Nanobody variants against a bacterial DUF2188 domain-containing protein

The nanobody covers a patch of strands and adjoining loops on its target, a bacterial DUF2188 domain-containing protein. The surface mixes a few nonpolar side chains with histidines, serines, glycines and charged residues. All structures and binding effects described here are computed, and none is measured.

Target sequence: MSKQGQHVVPSERGWSVRKAGSSRASSNHATQQEAIAAATTLARNQRTELYIHGRDGRIRERNSYGNDPHPPKG

Starting nanobody: QLQLVESGGGLVQAGGSMRLSCAASGSSDDDSMGWHRQAPGKQRELVAAIFYDVPNYDDSVKGRFTISRDNTKNTVYLQMNSLKVEDTAVYYCARIVYTGDRDYVYWGQGTQVTVSS

Numbering runs sequentially along each chain and follows no antibody scheme. Target residues are always labelled as such, and all others belong to the binder. Each candidate is made from, and compared with, the best design so far, called the parent.

1. D103→Y leaves the nanobody a far weaker predicted binder. In the parent, this CDR3 aspartate forms a salt bridge with target R58 and a hydrogen bond to the backbone of target I59. With tyrosine, the binder cannot be placed reliably on the target. Lost charge and added bulk are both plausible causes. The starting design remains the parent.

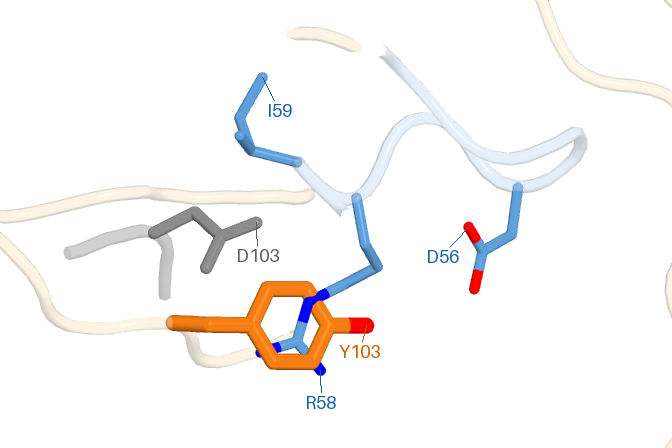
D103→Y laid onto the parent's pose, with the old side chain gray, the new one orange, and target D56, R58 and I59 blue. Here and below, any dashes link polar atoms that lie close in one sampled model; the text goes by what most predictions agree on, which may be fewer bonds.

2. The way I see it, D30→S/V54→A/P55→A is a predicted gain for binding. In CDR1, S30 gives up a hydrogen bond to the backbone of target S2 and only grazes target M1. In CDR2, V54 rested against target V9 and S11, which A54 merely brushes, while A55 keeps the backbone-to-backbone hydrogen bond with target E12. D103 also loses its bond to target I59. These thinner contacts do not explain the gain, and no single replacement can be credited. All three carry forward.

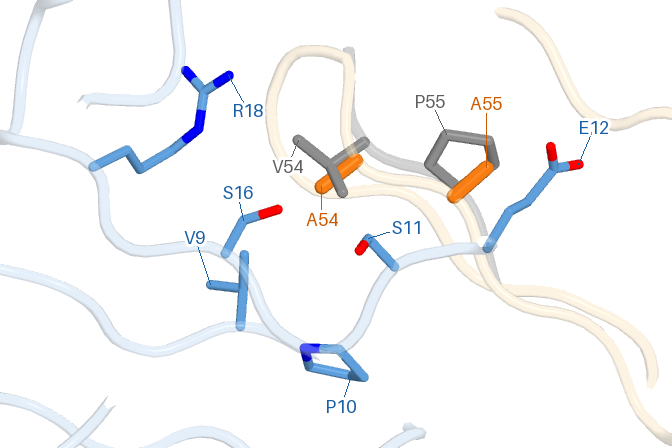
V54→A and P55→A beside target V9, P10, S11, E12 and R18.

3. With A54→M, modelled binding comes out far weaker than for the parent. Alanine sits lightly against target V9, P10 and S11, whereas the methionine candidate has no dependable binding arrangement. I infer that CDR2 lies too close to the target here to admit a long side chain. A54 stays.

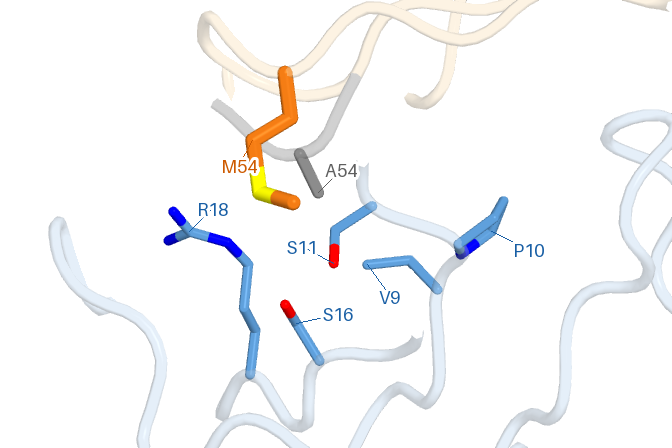
A54→M near target V9, P10, S11, S16 and R18.

4. N56→M/D58→W/D103→W makes for a much weaker binder in the prediction. In the parent's CDR2, N56 hydrogen-bonds to target R55 and D58 grazes that same arginine, while D103 pairs with target R58. The candidate yields no trustworthy complex. Putting larger, mostly nonpolar groups beside two arginines probably suits this surface poorly, though the three effects cannot be separated. None is kept.

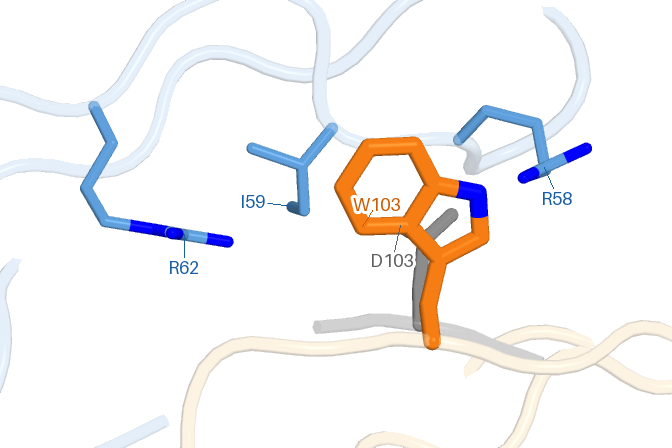
D103→W laid onto the parent's pose, with target R58, I59 and R62.

5. I read F51→Y as a gain for computed binding. This CDR2 ring still lies against target V9, R18 and H53, but loses contact with target H7. Elsewhere, D103 regains its hydrogen bond to the backbone of target I59. The new hydroxyl has no evident bonding partner, so the benefit may come from a subtly different seating of the ring among partly polar neighbours. This candidate becomes the parent.

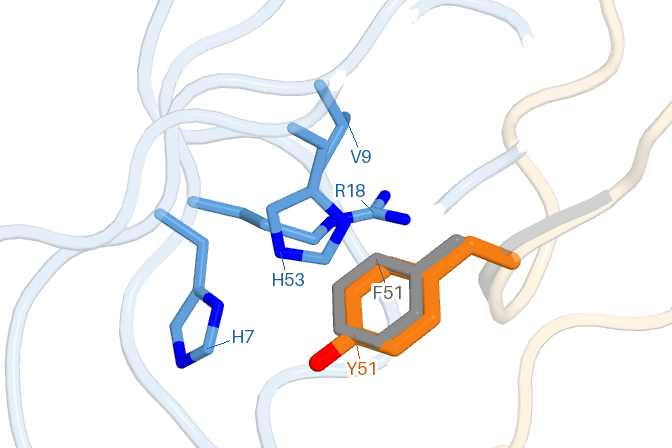
F51→Y among target H7, V9, R18 and H53.

6. With A54→W, predicted binding falls far below the parent's. Alanine makes only glancing contact with target V9, P10, S11 and R18, and with tryptophan no reliable placement emerges. Together with the methionine result, this suggests that light contact at position 54 does not mean there is room to fill. Alanine is retained.

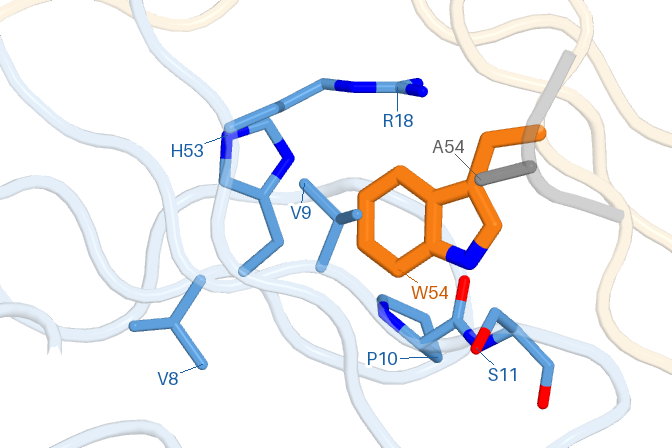
A54→W laid onto the parent's pose, near target V9, P10, S11 and R18.

7. Y52→T leaves the nanobody about as good a binder in the model. The CDR2 tyrosine leans on target R18 and G21. Threonine keeps the glycine contact and hydrogen-bonds to target R18 and the backbone of target S22, while Y51 gains a bond to the backbone of target G21. The new polar contacts may simply offset the lost ring surface. The parent stands.

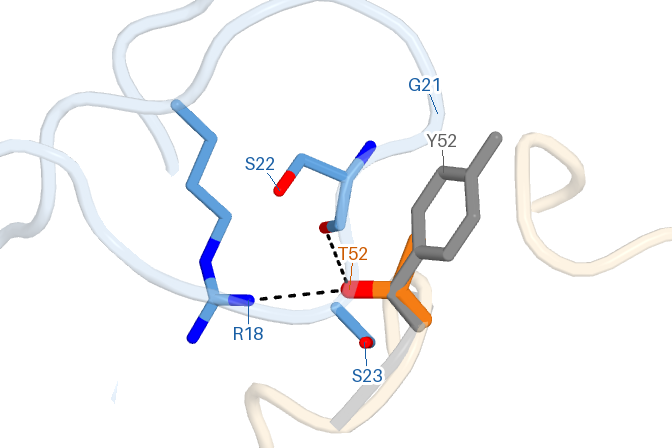
Y52→T beside target R18, G21, S22 and S23.

8. To my eye, Y98→H is a gain for predicted binding. In CDR3, histidine preserves tyrosine's contacts with target K3, H53 and I59 but drops the hydrogen bond to the backbone of target G57. S32 now meets that glycine, and D103 switches its salt bridge from target R58 to target R62. The smaller ring may let the loop settle differently. H98 carries forward.

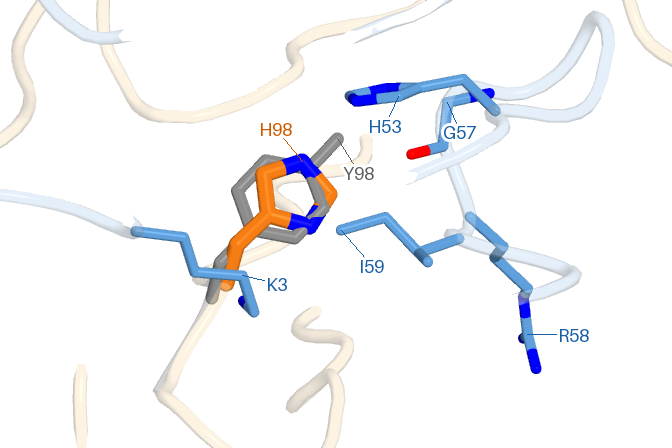
Y98→H with target K3, H53, G57, R58 and I59.

9. With S30→Y, computed binding comes out weaker than for the parent. Serine only skims target S2, while tyrosine lies against both target M1 and S2. The backbone of G100 gains a bond to target K3, but H98 loses contact with target H53. Extra contact with the probably mobile end of the target chain may be a poor exchange for contact with a strand. The replacement is dropped.

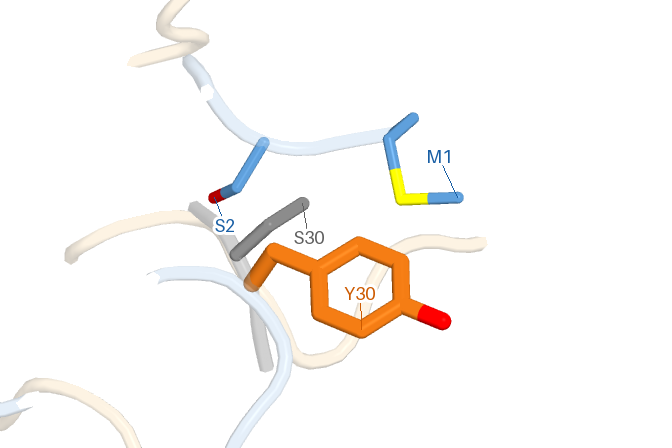
S30→Y next to target M1 and S2.

10. S30→D/V105→E leaves the nanobody a stronger predicted binder. D30, the starting residue restored, hydrogen-bonds to target S2. In CDR3, E105 keeps valine's contact with target R58 and adds a salt bridge, so target R58 and R62 each have an acidic partner. The backbone of R102 gains a bond to target R62, while that of T99 loses one to target K3. Charge pairing is an appealing explanation, but neither replacement is tested alone. Both enter the parent.

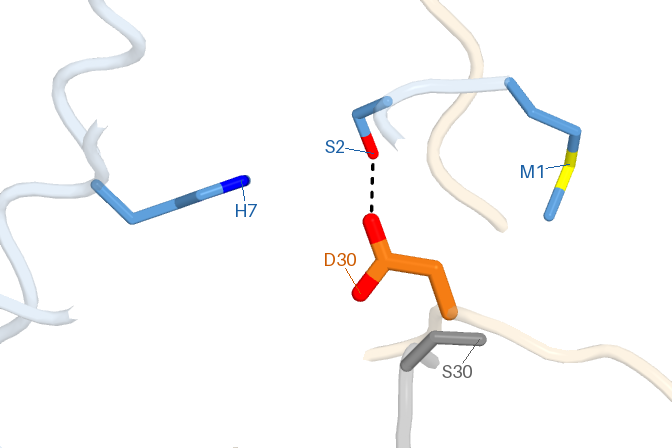
S30→D with target M1, S2 and H7.

11. As I see it, Y51→N is a large loss for modelled binding. Tyrosine spans target V9, R18 and H53, whereas asparagine reaches only the valine. Neighbouring Y52 leaves target G21 and S22 for target V9, and the T99 backbone loses a bond to target R62. The ring at position 51 appears both to cover the strands and to steady the surrounding contacts. Y51 stays.

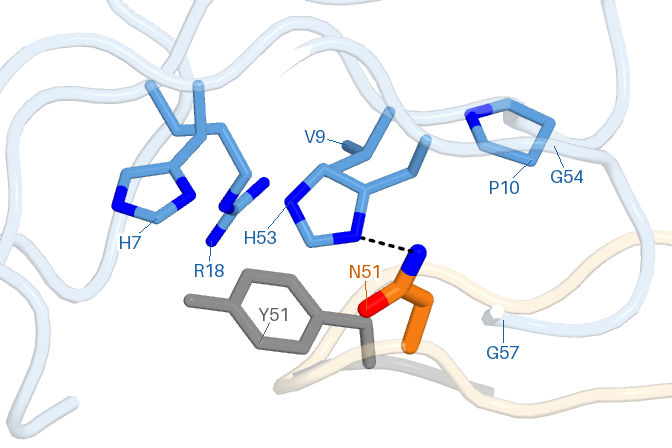
Y51→N among target H7, V9, R18, H53 and nearby residues.

12. With D29→E, expected binding is about equal to the parent's. This CDR1 aspartate has no persistent contact with the target, and the longer glutamate only just reaches target K3. Keeping the same charge at the edge of the interface presumably changes little. The parent is unchanged.

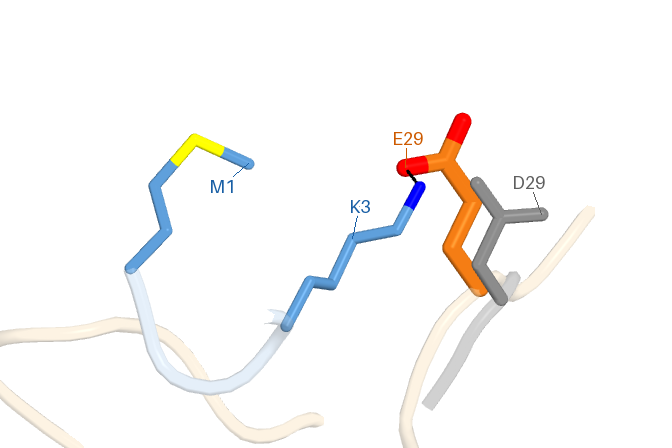
D29→E near target M1 and K3.

13. Y52→L/D103→N gives a weaker binder in the prediction. Leucine touches target R18 instead of target G21, S22 and S23. Asparagine keeps the hydrogen bond to the backbone of target I59 and lies against target R58, but cannot form the salt bridge with target R62. Y51 also loses target R18, and H98 loses target H53. Since position 52 tolerates threonine, I suspect the missing charge, although this pair does not isolate it. Neither is kept.

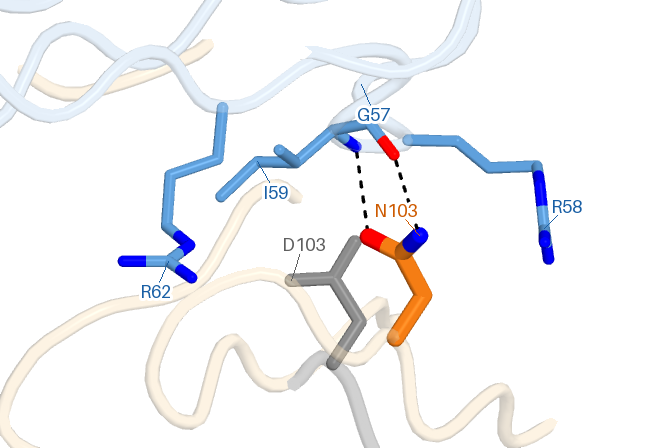
D103→N with target G57, R58, I59 and R62.

14. I take A49→N/N56→Y to be a non-event for predicted binding. In CDR2, position 49 rests against target D56 either way. Y56 keeps the contact with target P10, loses target S11, and hydrogen-bonds to target R55, whose backbone N56 had bound. Largely the same neighbours remain engaged, which may explain the even result. The parent keeps A49 and N56.

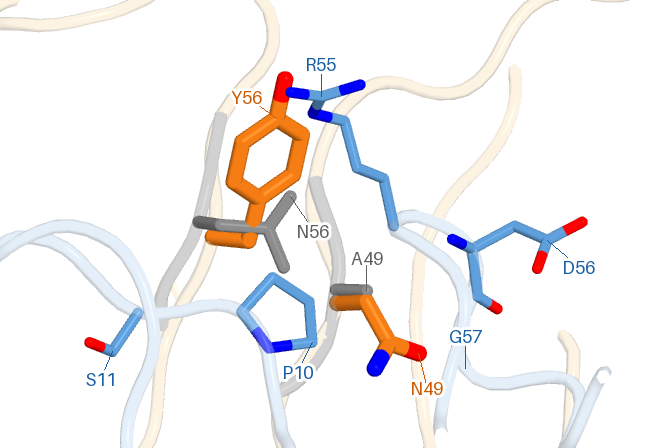
N56→Y and A49→N beside target P10, S11, R55, D56 and G57.

15. With Y57→R, modelled binding comes out roughly level with the parent's. The CDR2 tyrosine lies against target E12. Arginine forms a salt bridge with that glutamate, and its backbone bonds to target R55. The cost of stripping water from the charges, along with the lost ring contact, may cancel the benefit. Y57 remains.

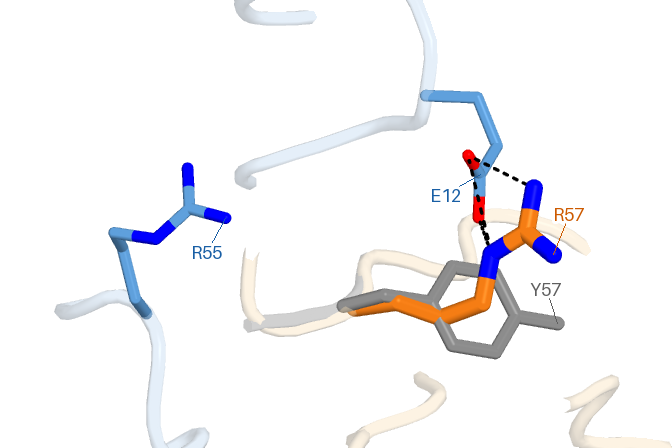
Y57→R with target E12 and R55.

16. Y51→F/Y52→F/A55→P leaves the nanobody a far weaker binder by computation. F51 keeps target V9, R18 and H53 and adds target H7, F52 still covers target G21 through S23, and P55 retains the backbone bond with target E12. The contacts do not account for so large a loss. Two of the replacements reverse changes from candidates 2 and 5, which fits the direction without assigning blame. The candidate is set aside.

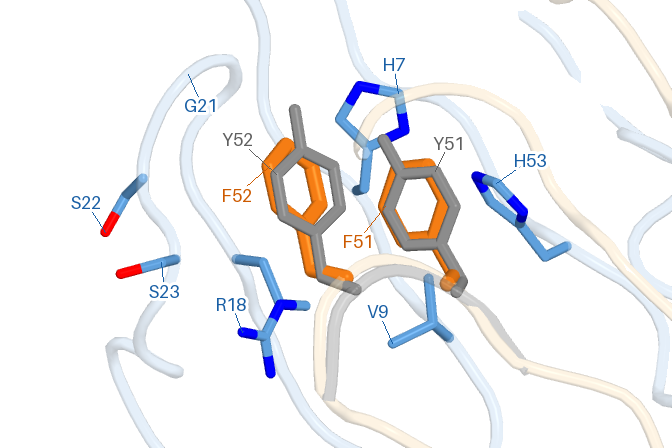
Y51→F and Y52→F with target H7, V9, R18, G21, S22, S23 and H53.

17. The way I read it, Y52→Q makes no real difference to predicted binding. Tyrosine lies along target G21 through S23, while glutamine rests against target R18 and hydrogen-bonds to the backbone of target K19 and S22. As with threonine, this target loop seems to accept polar bonds in place of ring contact. The parent keeps Y52.

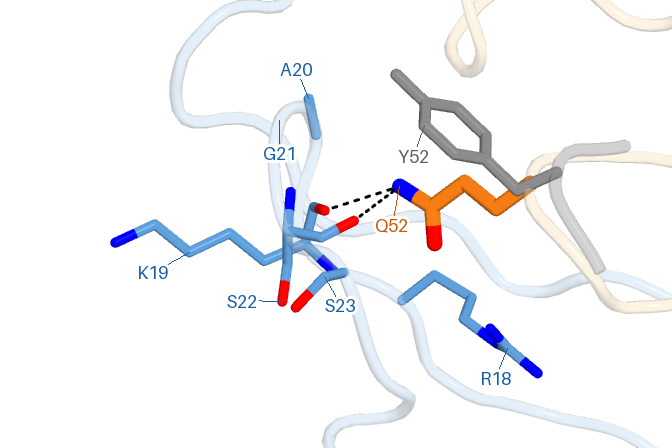
Y52→Q beside target R18 through S23.

18. With D29→S/Y51→N/D103→I, computed binding comes out far weaker than for the parent. Position 29 stays out of contact, N51 holds none of tyrosine's partners, and I103 loses the bonds to target I59 and R62. The binder shifts on the target, with A49 and Y52 losing contacts too. Y51→N is already very damaging alone, and removing the CDR3 charge may help dislodge the binder. Nothing carries forward.

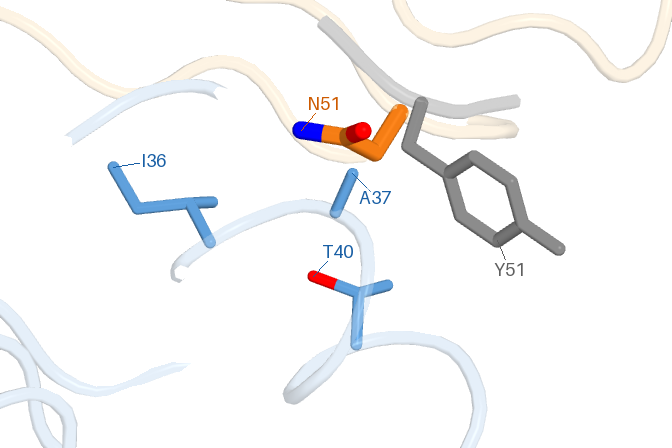
Y51→N with the parent laid onto the candidate's pose, near target I36, A37 and T40.

19. Y52→W/I96→V leaves an about equally good binder in the model. Tryptophan covers target G21 through S23 as tyrosine does and also reaches target R18. In CDR3, valine keeps isoleucine's contacts with target G57 and R58. Both replacements seem to preserve the existing fit, though opposing effects could be hidden in the pair. The parent is retained.

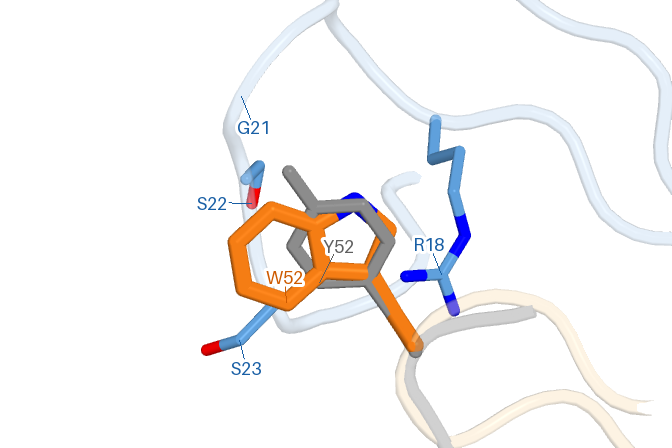
Y52→W with target R18, G21, S22 and S23.

The best design overall is candidate 10, which has a confidently modelled interface and is predicted to bind far better than the start. It carries F51→Y/V54→A/P55→A/Y98→H/V105→E, with position 30 back at aspartate.

Final nanobody: QLQLVESGGGLVQAGGSMRLSCAASGSSDDDSMGWHRQAPGKQRELVAAIYYDAANYDDSVKGRFTISRDNTKNTVYLQMNSLKVEDTAVYYCARIVHTGDRDYEYWGQGTQVTVSS

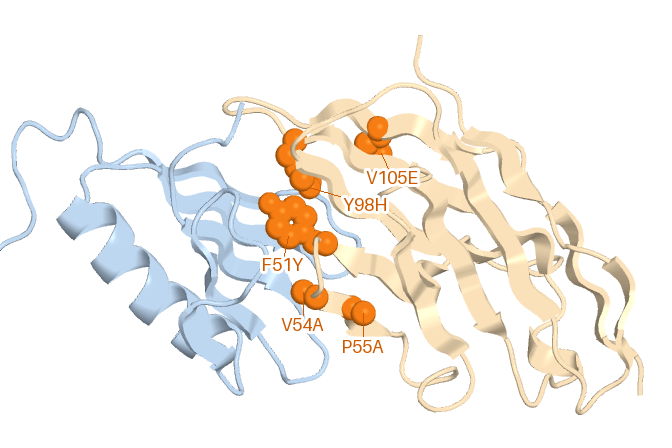
The final complex, with the target pale blue, the binder pale orange, and side chains that differ from the start as orange spheres.

The predictions favor a binder that lays CDR2 closely over the target's strands and meets its arginines with an acidic CDR3. Position 51 needs an aromatic ring, preferably tyrosine, over target V9, R18 and H53. Position 54 does best small, and alanines at 54 and 55 are favored, though their benefit is seen only in combination. In CDR3, histidine is preferred to tyrosine at 98, against target H53 and I59. D103 pairs with target R62 and E105 with target R58, although E105 shares its credit with D30.

There is more latitude at position 52, where threonine, glutamine and, alongside V96, tryptophan all hold predicted binding level. The neutral candidates at 29, 49, 56 and 57 likewise suggest some freedom, and a new hydrogen bond or salt bridge need not bring a gain. The predictions argue against bulky side chains at 54, tyrosine at 30, giving up the ring at 51, combining F51 and F52 with P55, and replacing D103 with an uncharged residue.